# Tuning a minibinder against a bacterial STAS domain

The target was a STAS domain-containing protein from the bacterial candidate phyla: MKLYLEKKASYSLLKISGNIYLDDLKELRETMQTLANQNKPLIIDLRNLKNAHYKIGLLLRGIKRLFLKRCLPLKIVCKDPYILTVISLFDYDIVYDTTKDLVSAKNIVELKI

The starting binder was an 80-residue helical design: MSEEEKLIEEFQKELQEFREEGSISAKEMRRLIKIMQDILMKWLKDRKKNKKLRKRLKEVRKQMVELFDEFQEKNFQNQN

The two are predicted to dock like this:
């Protein structure tokens, strides 16, 4: 698992590439929780993800609830049907928080002034 | 039968057939994922209309979780 974090003035962008194994989920959760504490919207870009353990769906459900509690936008960029199915296993509504491209996600989070 | 109910029946029938063959191949997994995506898209179109399907969708989700657990154990090893 490789993480690339870009902090912008109006949002955080976390790009994830490679494979997310079960043992990676603790680090990934801690990273996203820390980003929630910065009180900015978060974009999670999964376009370069090859595979992910299916329990990432539980992680993303929890992180979505955390961002909702803080009134912060959360968007996920995902095109791969396999990855989209994995992330939606525990929260079907997460597809409303997904886009197929990064530009769409940026436009949505930047409209929240 | 609604379109959603037909898709759920197709998913469960094909899952059963593939499990009877022993294990699920990558191609079979992709087919089940496609059916699941079609179910999700119809569910999201009108969740009020599909409220009574909620119990069946929970069953499908449980079956898909079990499928991913089995498939990923054989084809996606945890690296320590």
């Amino acid at each position: 698992m490789k993480l690339y974090l870009e902090k912008k003035a109006s949002y955080s962008l976390l790009k994830i590439s490679g494979n997310i194994y079960l043992d990676d989920l603790k680090e990934l959760r801690e990273t996203m929780q820390t980003l929630a504490n910065q009180n900015k919207p978060l974009i999670i870009d999964l376009r370069n993800l090859k595979n992910a353990h299916y329990k990432i769906g539980l992680l993303l459900r929890g992180i979505k609830r955390l961002f909702l509690k803080r009134c912060l936008p959360l968007k996920i960029v995902c095109k791969d049907p396999y990855i989209l199915t994995v992330i939606s296993l525990f929260d079907y509504d997460i597809v409303y928080d997904t886009t197929k491209d990064l530009v769409s996600a940026k436009n949505i989070v930047e409209l929240k002034i | 039968m609604s379109e959603e109910e037909k898709l759920i029946e197709e998913f469960q029938k094909e899952l059963q057939e593939f499990r009877e063959e022993g294990s699920i191949s990558a191609k079979e997994m992709r087919r089940l994922i496609k059916i699941m995506q079609d179910i999700l898209m119809k569910w999201l179109k009108d969740r009020k209309k599909n409220k009574k399907l909620r119990k069946r969708l929970k069953e499908v989700r449980k079956q898909m979780v079990e499928l991913f657990d089995e498939f990923q154990e054989k084809n996606f090893q945890n690296q320590n």

The site centred on a mostly helical stretch of the target from P81 to Y96, together with the region around Y54. The binder's second helix laid I33 against target P81 and Y82, and M36, L40 and W43 against target Y92. Its third helix covered target L89 and Y54, while binder R47 formed a salt bridge with target D93. All structures and outcomes here were computed, and none was confirmed by experiment. Every replacement was made in the binder.

## Mutant 1

The M36→L + L44→Y + F76→I mutant was predicted to bind about as tightly as the starting design, which remained the running best. Binder L36 moved from target Y92 to T85, Y44 hydrogen-bonded to target D93, and I76 covered less surface than the phenylalanine had. The binder's R47 salt bridge disappeared, so gains and losses may have cancelled.

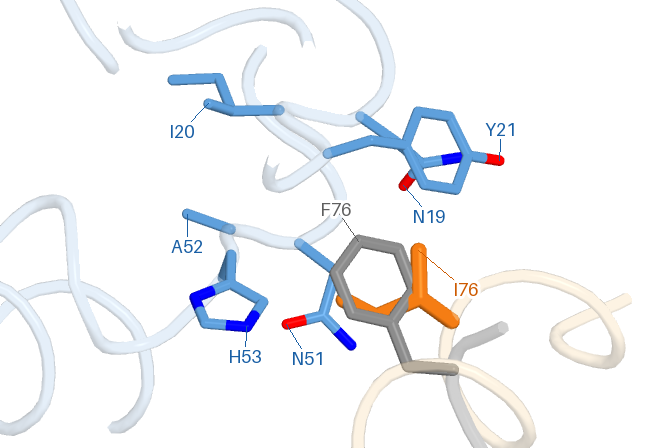
F76→I, with the old side chain gray, the new one orange, and target N19, Y21, N51 and H53 among the residues in blue. Throughout, dashed lines are the polar contacts of just the one model drawn; the text counts only contacts that most of the models share.

## Mutant 2

With R61→Y + Q72→V, the binder was modelled to hold the target far less firmly, and it had no reliable placement. Binder R61 had rested on target L89 and Y92, while Q72 had hydrogen-bonded to target Y82 and the backbone of A52 and Y54. A valine side chain cannot make those bonds, which may have contributed.

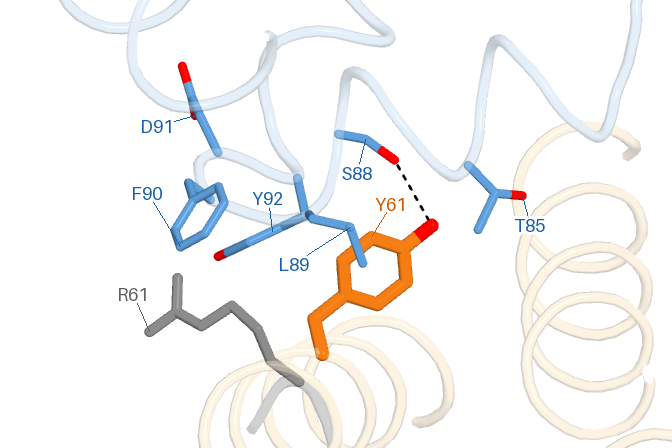
R61→Y beside target S88, L89 and Y92.

## Mutant 3

The M36→R + M64→E + Q72→M mutant bound much worse in the prediction, with no well-defined complex. Binder M36 and M64 had lain against target Y92 and L89, respectively. Putting charges on that nonpolar surface was plausibly costly, as was removing the hydrogen-bonding amide of binder Q72.

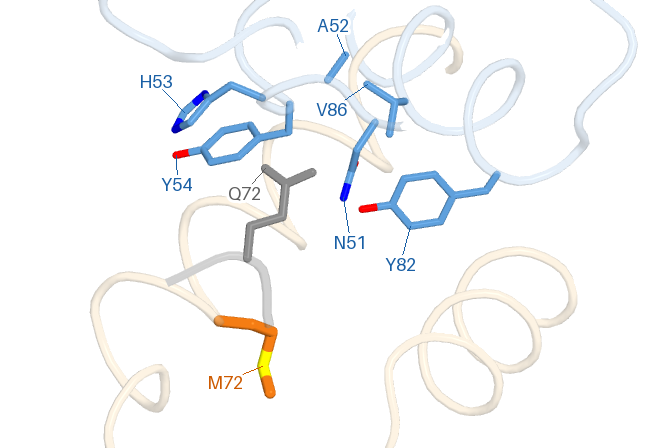
Q72→M, laid onto the earlier pose, near target A52, H53, Y54 and Y82.

## Mutant 4

After L40→Q + R47→K, the binder showed a loss in predicted affinity. Binder Q40 stayed on target Y92 and added a hydrogen bond to S88, but K47 kept neither the salt bridge to target D93 nor the packing against Y96. Lysine may have lacked the reach and flat face that arginine offered there.

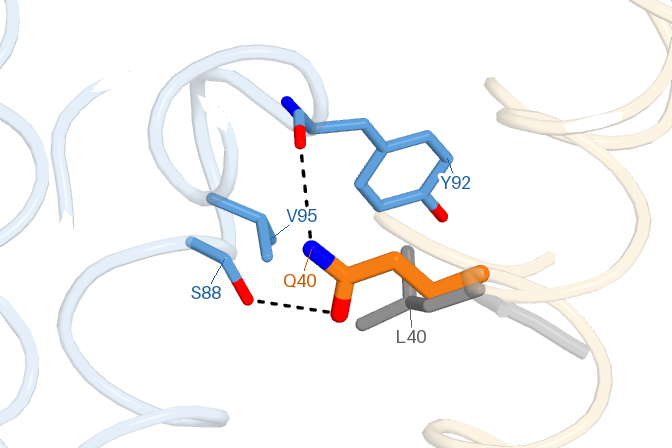
L40→Q among target S88, Y92 and V95.

## Mutant 5

Computed affinity following R47→K + F76→Y turned out far lower, and the binder's position became uncertain. The mutant again removed the arginine that met target D93 and Y96, and it added a hydroxyl to the ring lying on target N19, Y21 and H53. The two effects could not be separated.

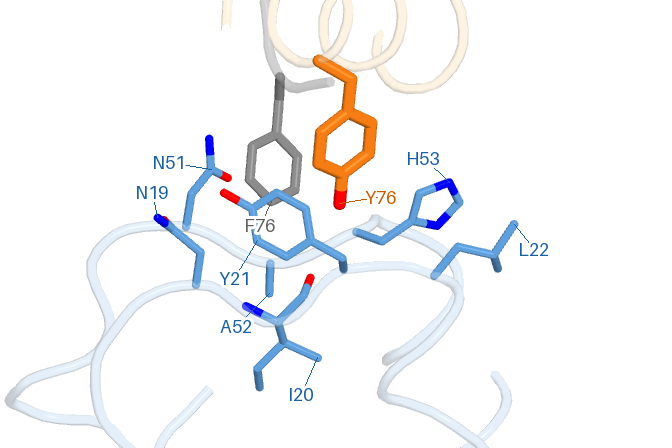
F76→Y, laid onto the earlier pose, near target N19, Y21 and H53.

## Mutant 6

L44→Q + D69→A + F76→Y had little predicted effect, and the starting design was kept. Binder Q44 hydrogen-bonded to the backbone of target Y92, A69 still touched target Y54 without the old hydrogen bond, and Y76 only grazed target N51 and A52. New contacts from binder I33 and Q37 may have compensated.

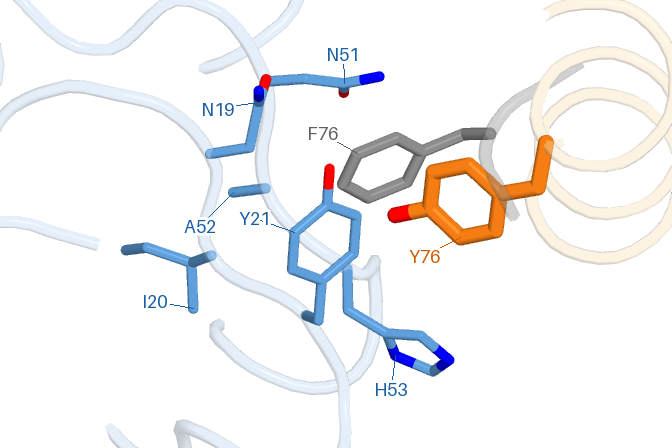
F76→Y with target Y21, N51, A52 and H53.

## Mutant 7

The R61→M + Q72→E + F76→Y mutant was predicted to bind more tightly and became the running best, with all three replacements carried forward. The binder shifted on the target. Its M61 lay across target S88, L89 and Y92, a patch that plausibly suited a flexible, uncharged chain. Binder E72 leaned on target Y54 without the glutamine's hydrogen bonds, and Y76 had no lasting contact.

Along the second helix, binder M29, I33 and K34 picked up target Y54, V86 and Y82, respectively. The gain may have come from this new seating as much as from any one side chain.

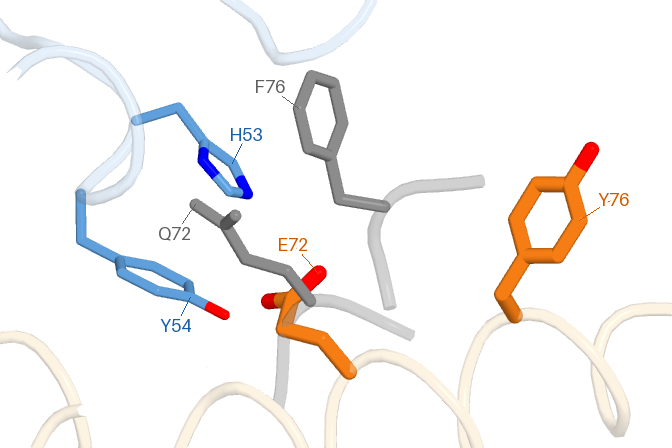
Q72→E + F76→Y near target H53 and Y54, with the old binder laid onto the new pose.

## Mutant 8

With L40→F + L57→Y + M61→L, the modelled hold was far weaker than that of the new running best. Binder F40 left target T85 and Y92 for L84 and V95, Y57 only brushed the surface, and L61 lost target S88. The contacts of binder M29, I33 and K34 gained in mutant 7 also went, suggesting that the larger rings disturbed the fit.

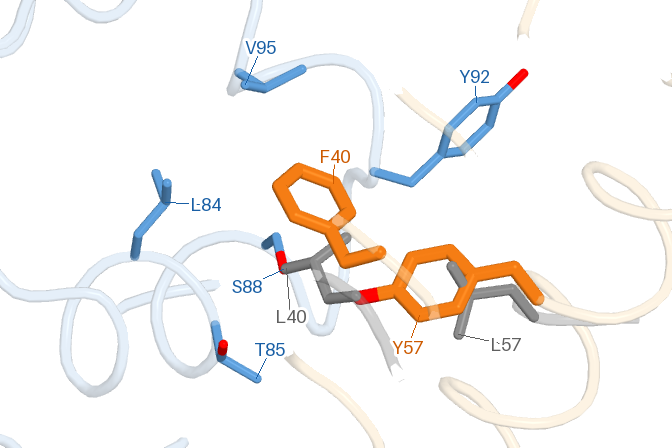
L40→F + L57→Y around target L84, T85, Y92 and V95.

## Mutant 9

The M36→E + F68→I mutant was expected to bind much worse, and no dependable arrangement emerged. Binder M36 had sat on target T85, and F68 on target Y54. Either partly burying a carboxylate or giving up the aromatic pairing could have accounted for it.

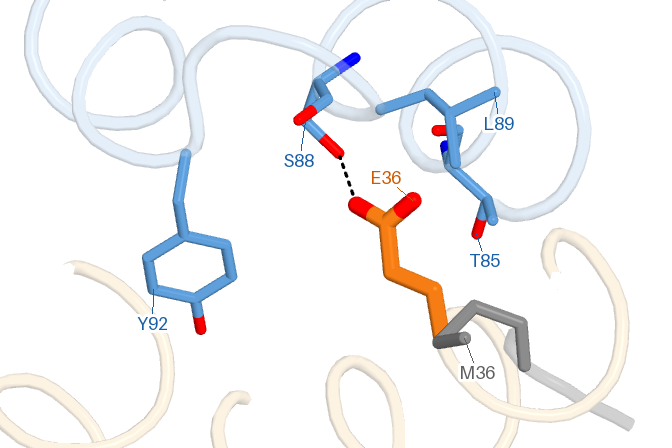
M36→E facing target T85, S88, L89 and Y92.

## Mutant 10

After L44→V + E72→L, predicted affinity fell sharply and the docking was unresolved. Binder L44 had touched target V95, and E72 target Y54. Valine is shorter than leucine and less comfortable in a helix, while a nonpolar residue at binder position 72 again accompanied a large loss.

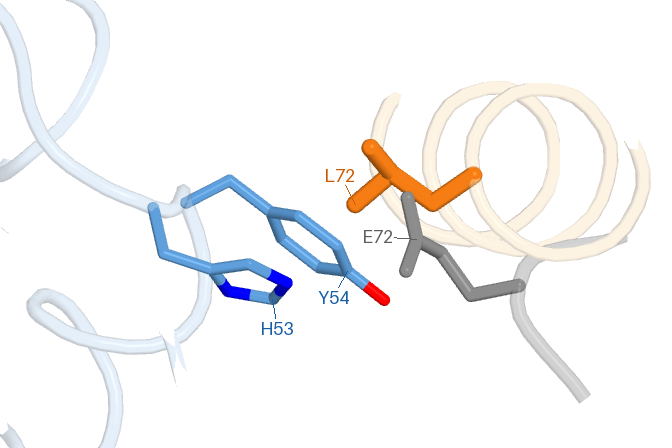
E72→L next to target H53 and Y54.

## Mutant 11

Modelled affinity following M36→E + D69→W was far lower, without a trustworthy complex. Binder D69 had hydrogen-bonded to target Y54, and a bulky indole would be a poor substitute for its carboxylate. Since this mutant shared M36→E with mutant 9, however, the tryptophan could not be singled out.

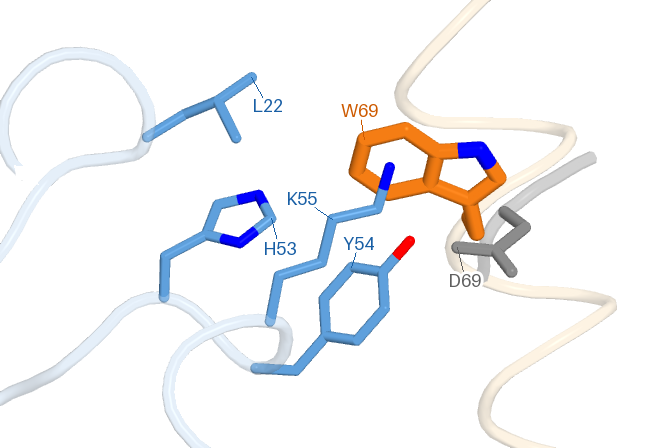
D69→W, laid onto the earlier pose, near target L22, H53, Y54 and K55.

## Mutant 12

M41→Q + F68→Y was computed to be unfavorable. Binder Q41 scarcely reached target P81, where the methionine had packed. Binder Y68 kept target Y54 and added L89, but this apparently did not make up for the second helix losing its M29, I33 and K34 contacts with target Y54, V86 and Y82.

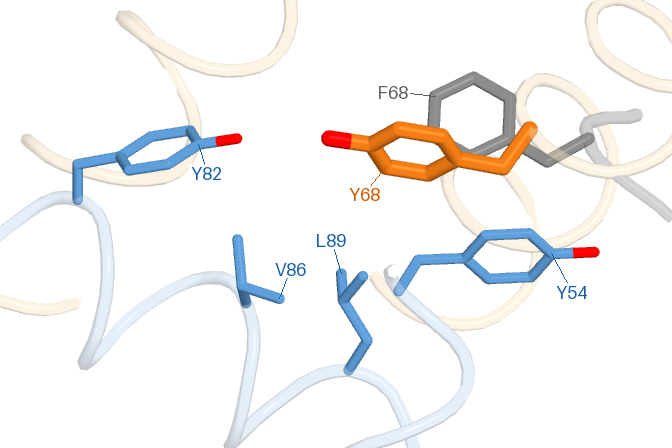
F68→Y among target Y54, Y82, V86 and L89.

## Mutant 13

The F68→V + D69→V + E72→D mutant was predicted to bind less tightly than the running best. Binder V68 touched target Y54 and F90, and D72 formed a salt bridge with target K55, but V69 lost contact. The new interactions seemingly did not repay the loss of a ring and of hydrogen bonding at target Y54.

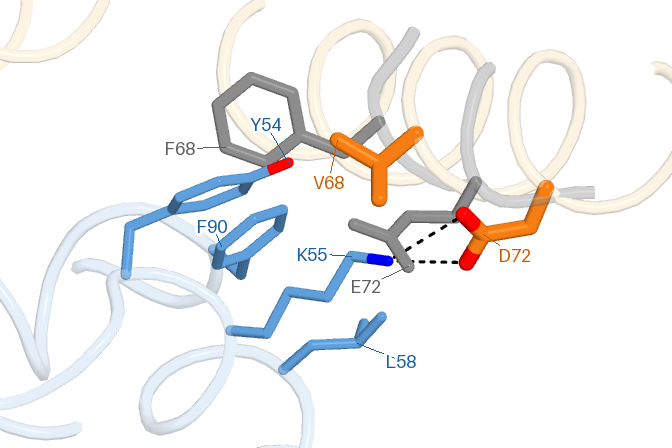
F68→V + E72→D near target Y54, K55 and F90, with the old binder laid onto the new pose.

## Mutant 14

With W43→Y + R54→K, the binder held the target less firmly in the model. Binder Y43 spread over target Y92, V95 and Y96 and hydrogen-bonded to D93, while binder K54 lost the arginine's salt bridge to that aspartate. Binder M29, I33 and K34 again lost contacts, so richer local packing may have come at the expense of the overall seating.

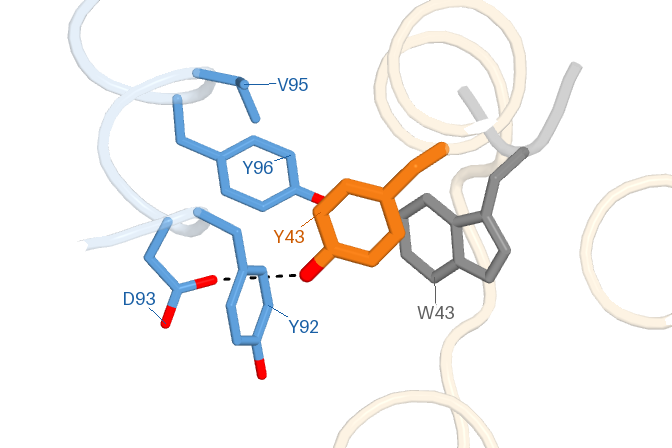
W43→Y against target Y92, D93, V95 and Y96.

## Mutant 15

The W43→Y + L44→M + K58→Y mutant was computed to bind much worse and could not be placed with confidence. Binder W43 and K58 had both rested on target Y92, with L44 on target V95. Crowding around that tyrosine was possible, but the old contacts did not identify a cause.

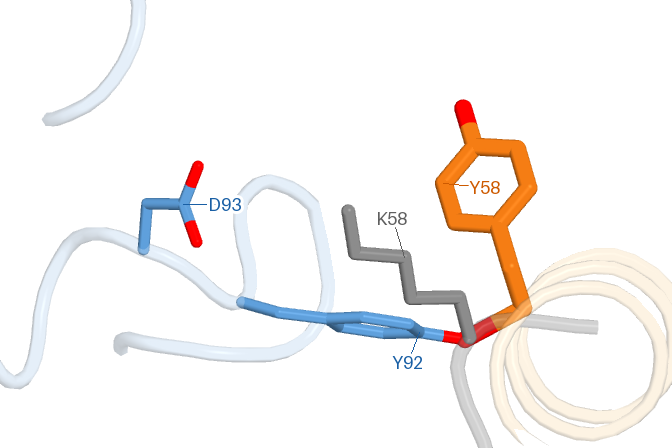
K58→Y beside target Y92 and D93.

## Mutant 16

After E9→N + W43→F, the binder showed a gain in predicted affinity, and both replacements passed into the running best. Binder position 9, on the first helix, had no stable target contact before or after, and F43 only skimmed target Y92, where the tryptophan had packed. Binder F68 gained a backbone hydrogen bond with target Y54, while the salt bridge from binder R54 and some packing by M61 and M64 were lost. These contacts did not readily explain the improvement, and neither replacement was tried alone.

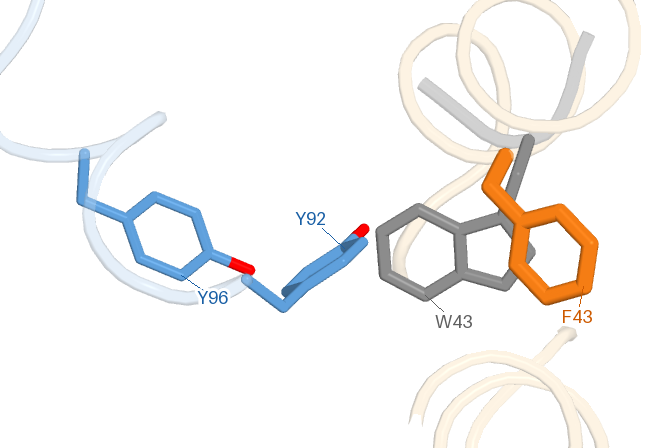
W43→F near target Y92 and Y96.

## Mutant 17

Computed affinity following R54→Y + E72→W came out far below that of the new running best, with no settled binding mode. Binder R54 had lain on target Y92, and E72 had lightly touched target L22, H53, Y54 and K55. The large indole may have fitted that edge poorly, though losing the arginine could also have mattered.

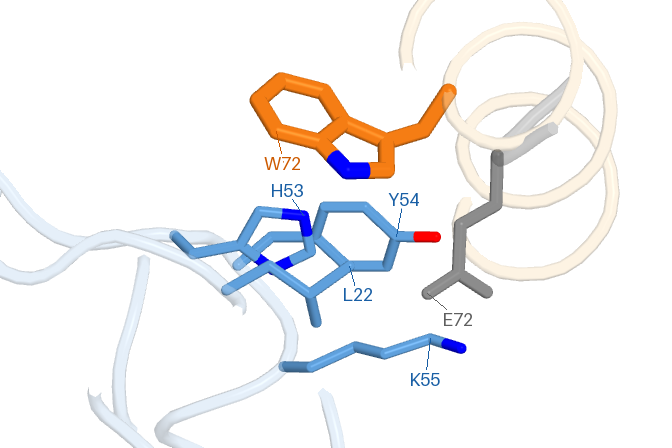
E72→W with target L22, H53, Y54 and K55.

## Mutant 18

M36→F + D46→E + L57→F was predicted to be strongly unfavorable. Binder F36 and F57 kept their respective partners, target T85 and Y92, and the loop residue E46 made no persistent contact. Yet the binder shifted, giving up contacts at M29, I33 and K34, perhaps because the rings needed more room.

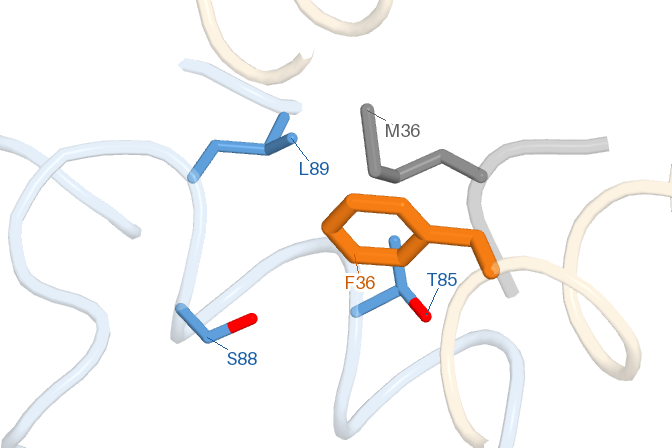
M36→F facing target T85, S88 and L89.

## Mutant 19

The L44→F + M61→E + E72→V mutant was expected to bind far less tightly, and its orientation was undetermined. It enlarged the residue facing target V95, put a charge where methionine had covered target Y92, and removed the carboxylate near target K55. Any of these could have contributed.

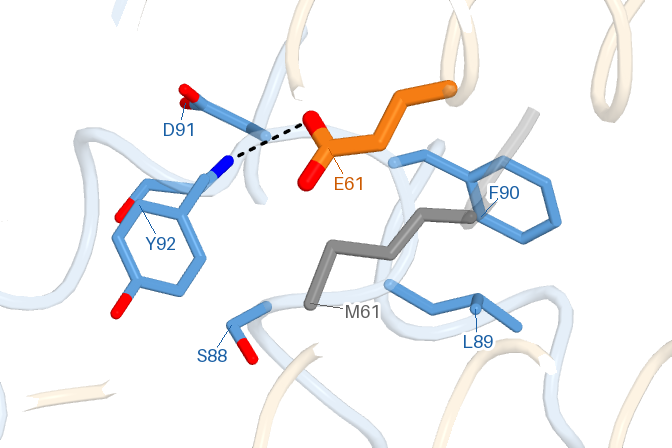
M61→E near target L89, F90, D91 and Y92.

## What this target wants from a binder

The best design was mutant 16, carrying E9→N + W43→F + R61→M + Q72→E + F76→Y. It had a confidently modelled interface and was predicted to bind far better than the start.

Its sequence was: MSEEEKLINEFQKELQEFREEGSISAKEMRRLIKIMQDILMKFLKDRKKNKKLRKRLKEVMKQMVELFDEFEEKNYQNQN

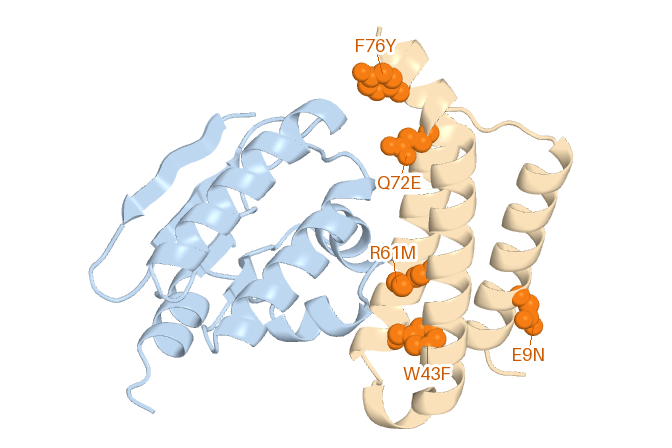
The whole final complex, with the target pale blue, the binder pale orange and side chains that differ from the start as orange spheres.

Because replacements always came in groups, preferences at single positions remained inferences. The predictions favored a second helix seated with binder M29 on target Y54, and I33, K34, Q37 and M41 on the patch formed by target P81, Y82, T85 and V86. Losing part of that seating repeatedly accompanied weaker predicted binding, even when new contacts appeared.

Over target T85 and Y92, they favored nonpolar side chains of moderate size: binder M36, L40, L57 and M61. Around target Y54, they favored an aromatic F68, a hydrogen-bonding D69 and a polar E72 on the binder. At the other end, binder R47 lay on target Y96, and K58 paired with target D93.

The changes to avoid, as far as these predictions went, were charges at binder position 36, acids at 61 or 64, aromatic rings at 36, 40, 57 or 61, lysine in place of R47 or R54, and hydrophobic residues at 72.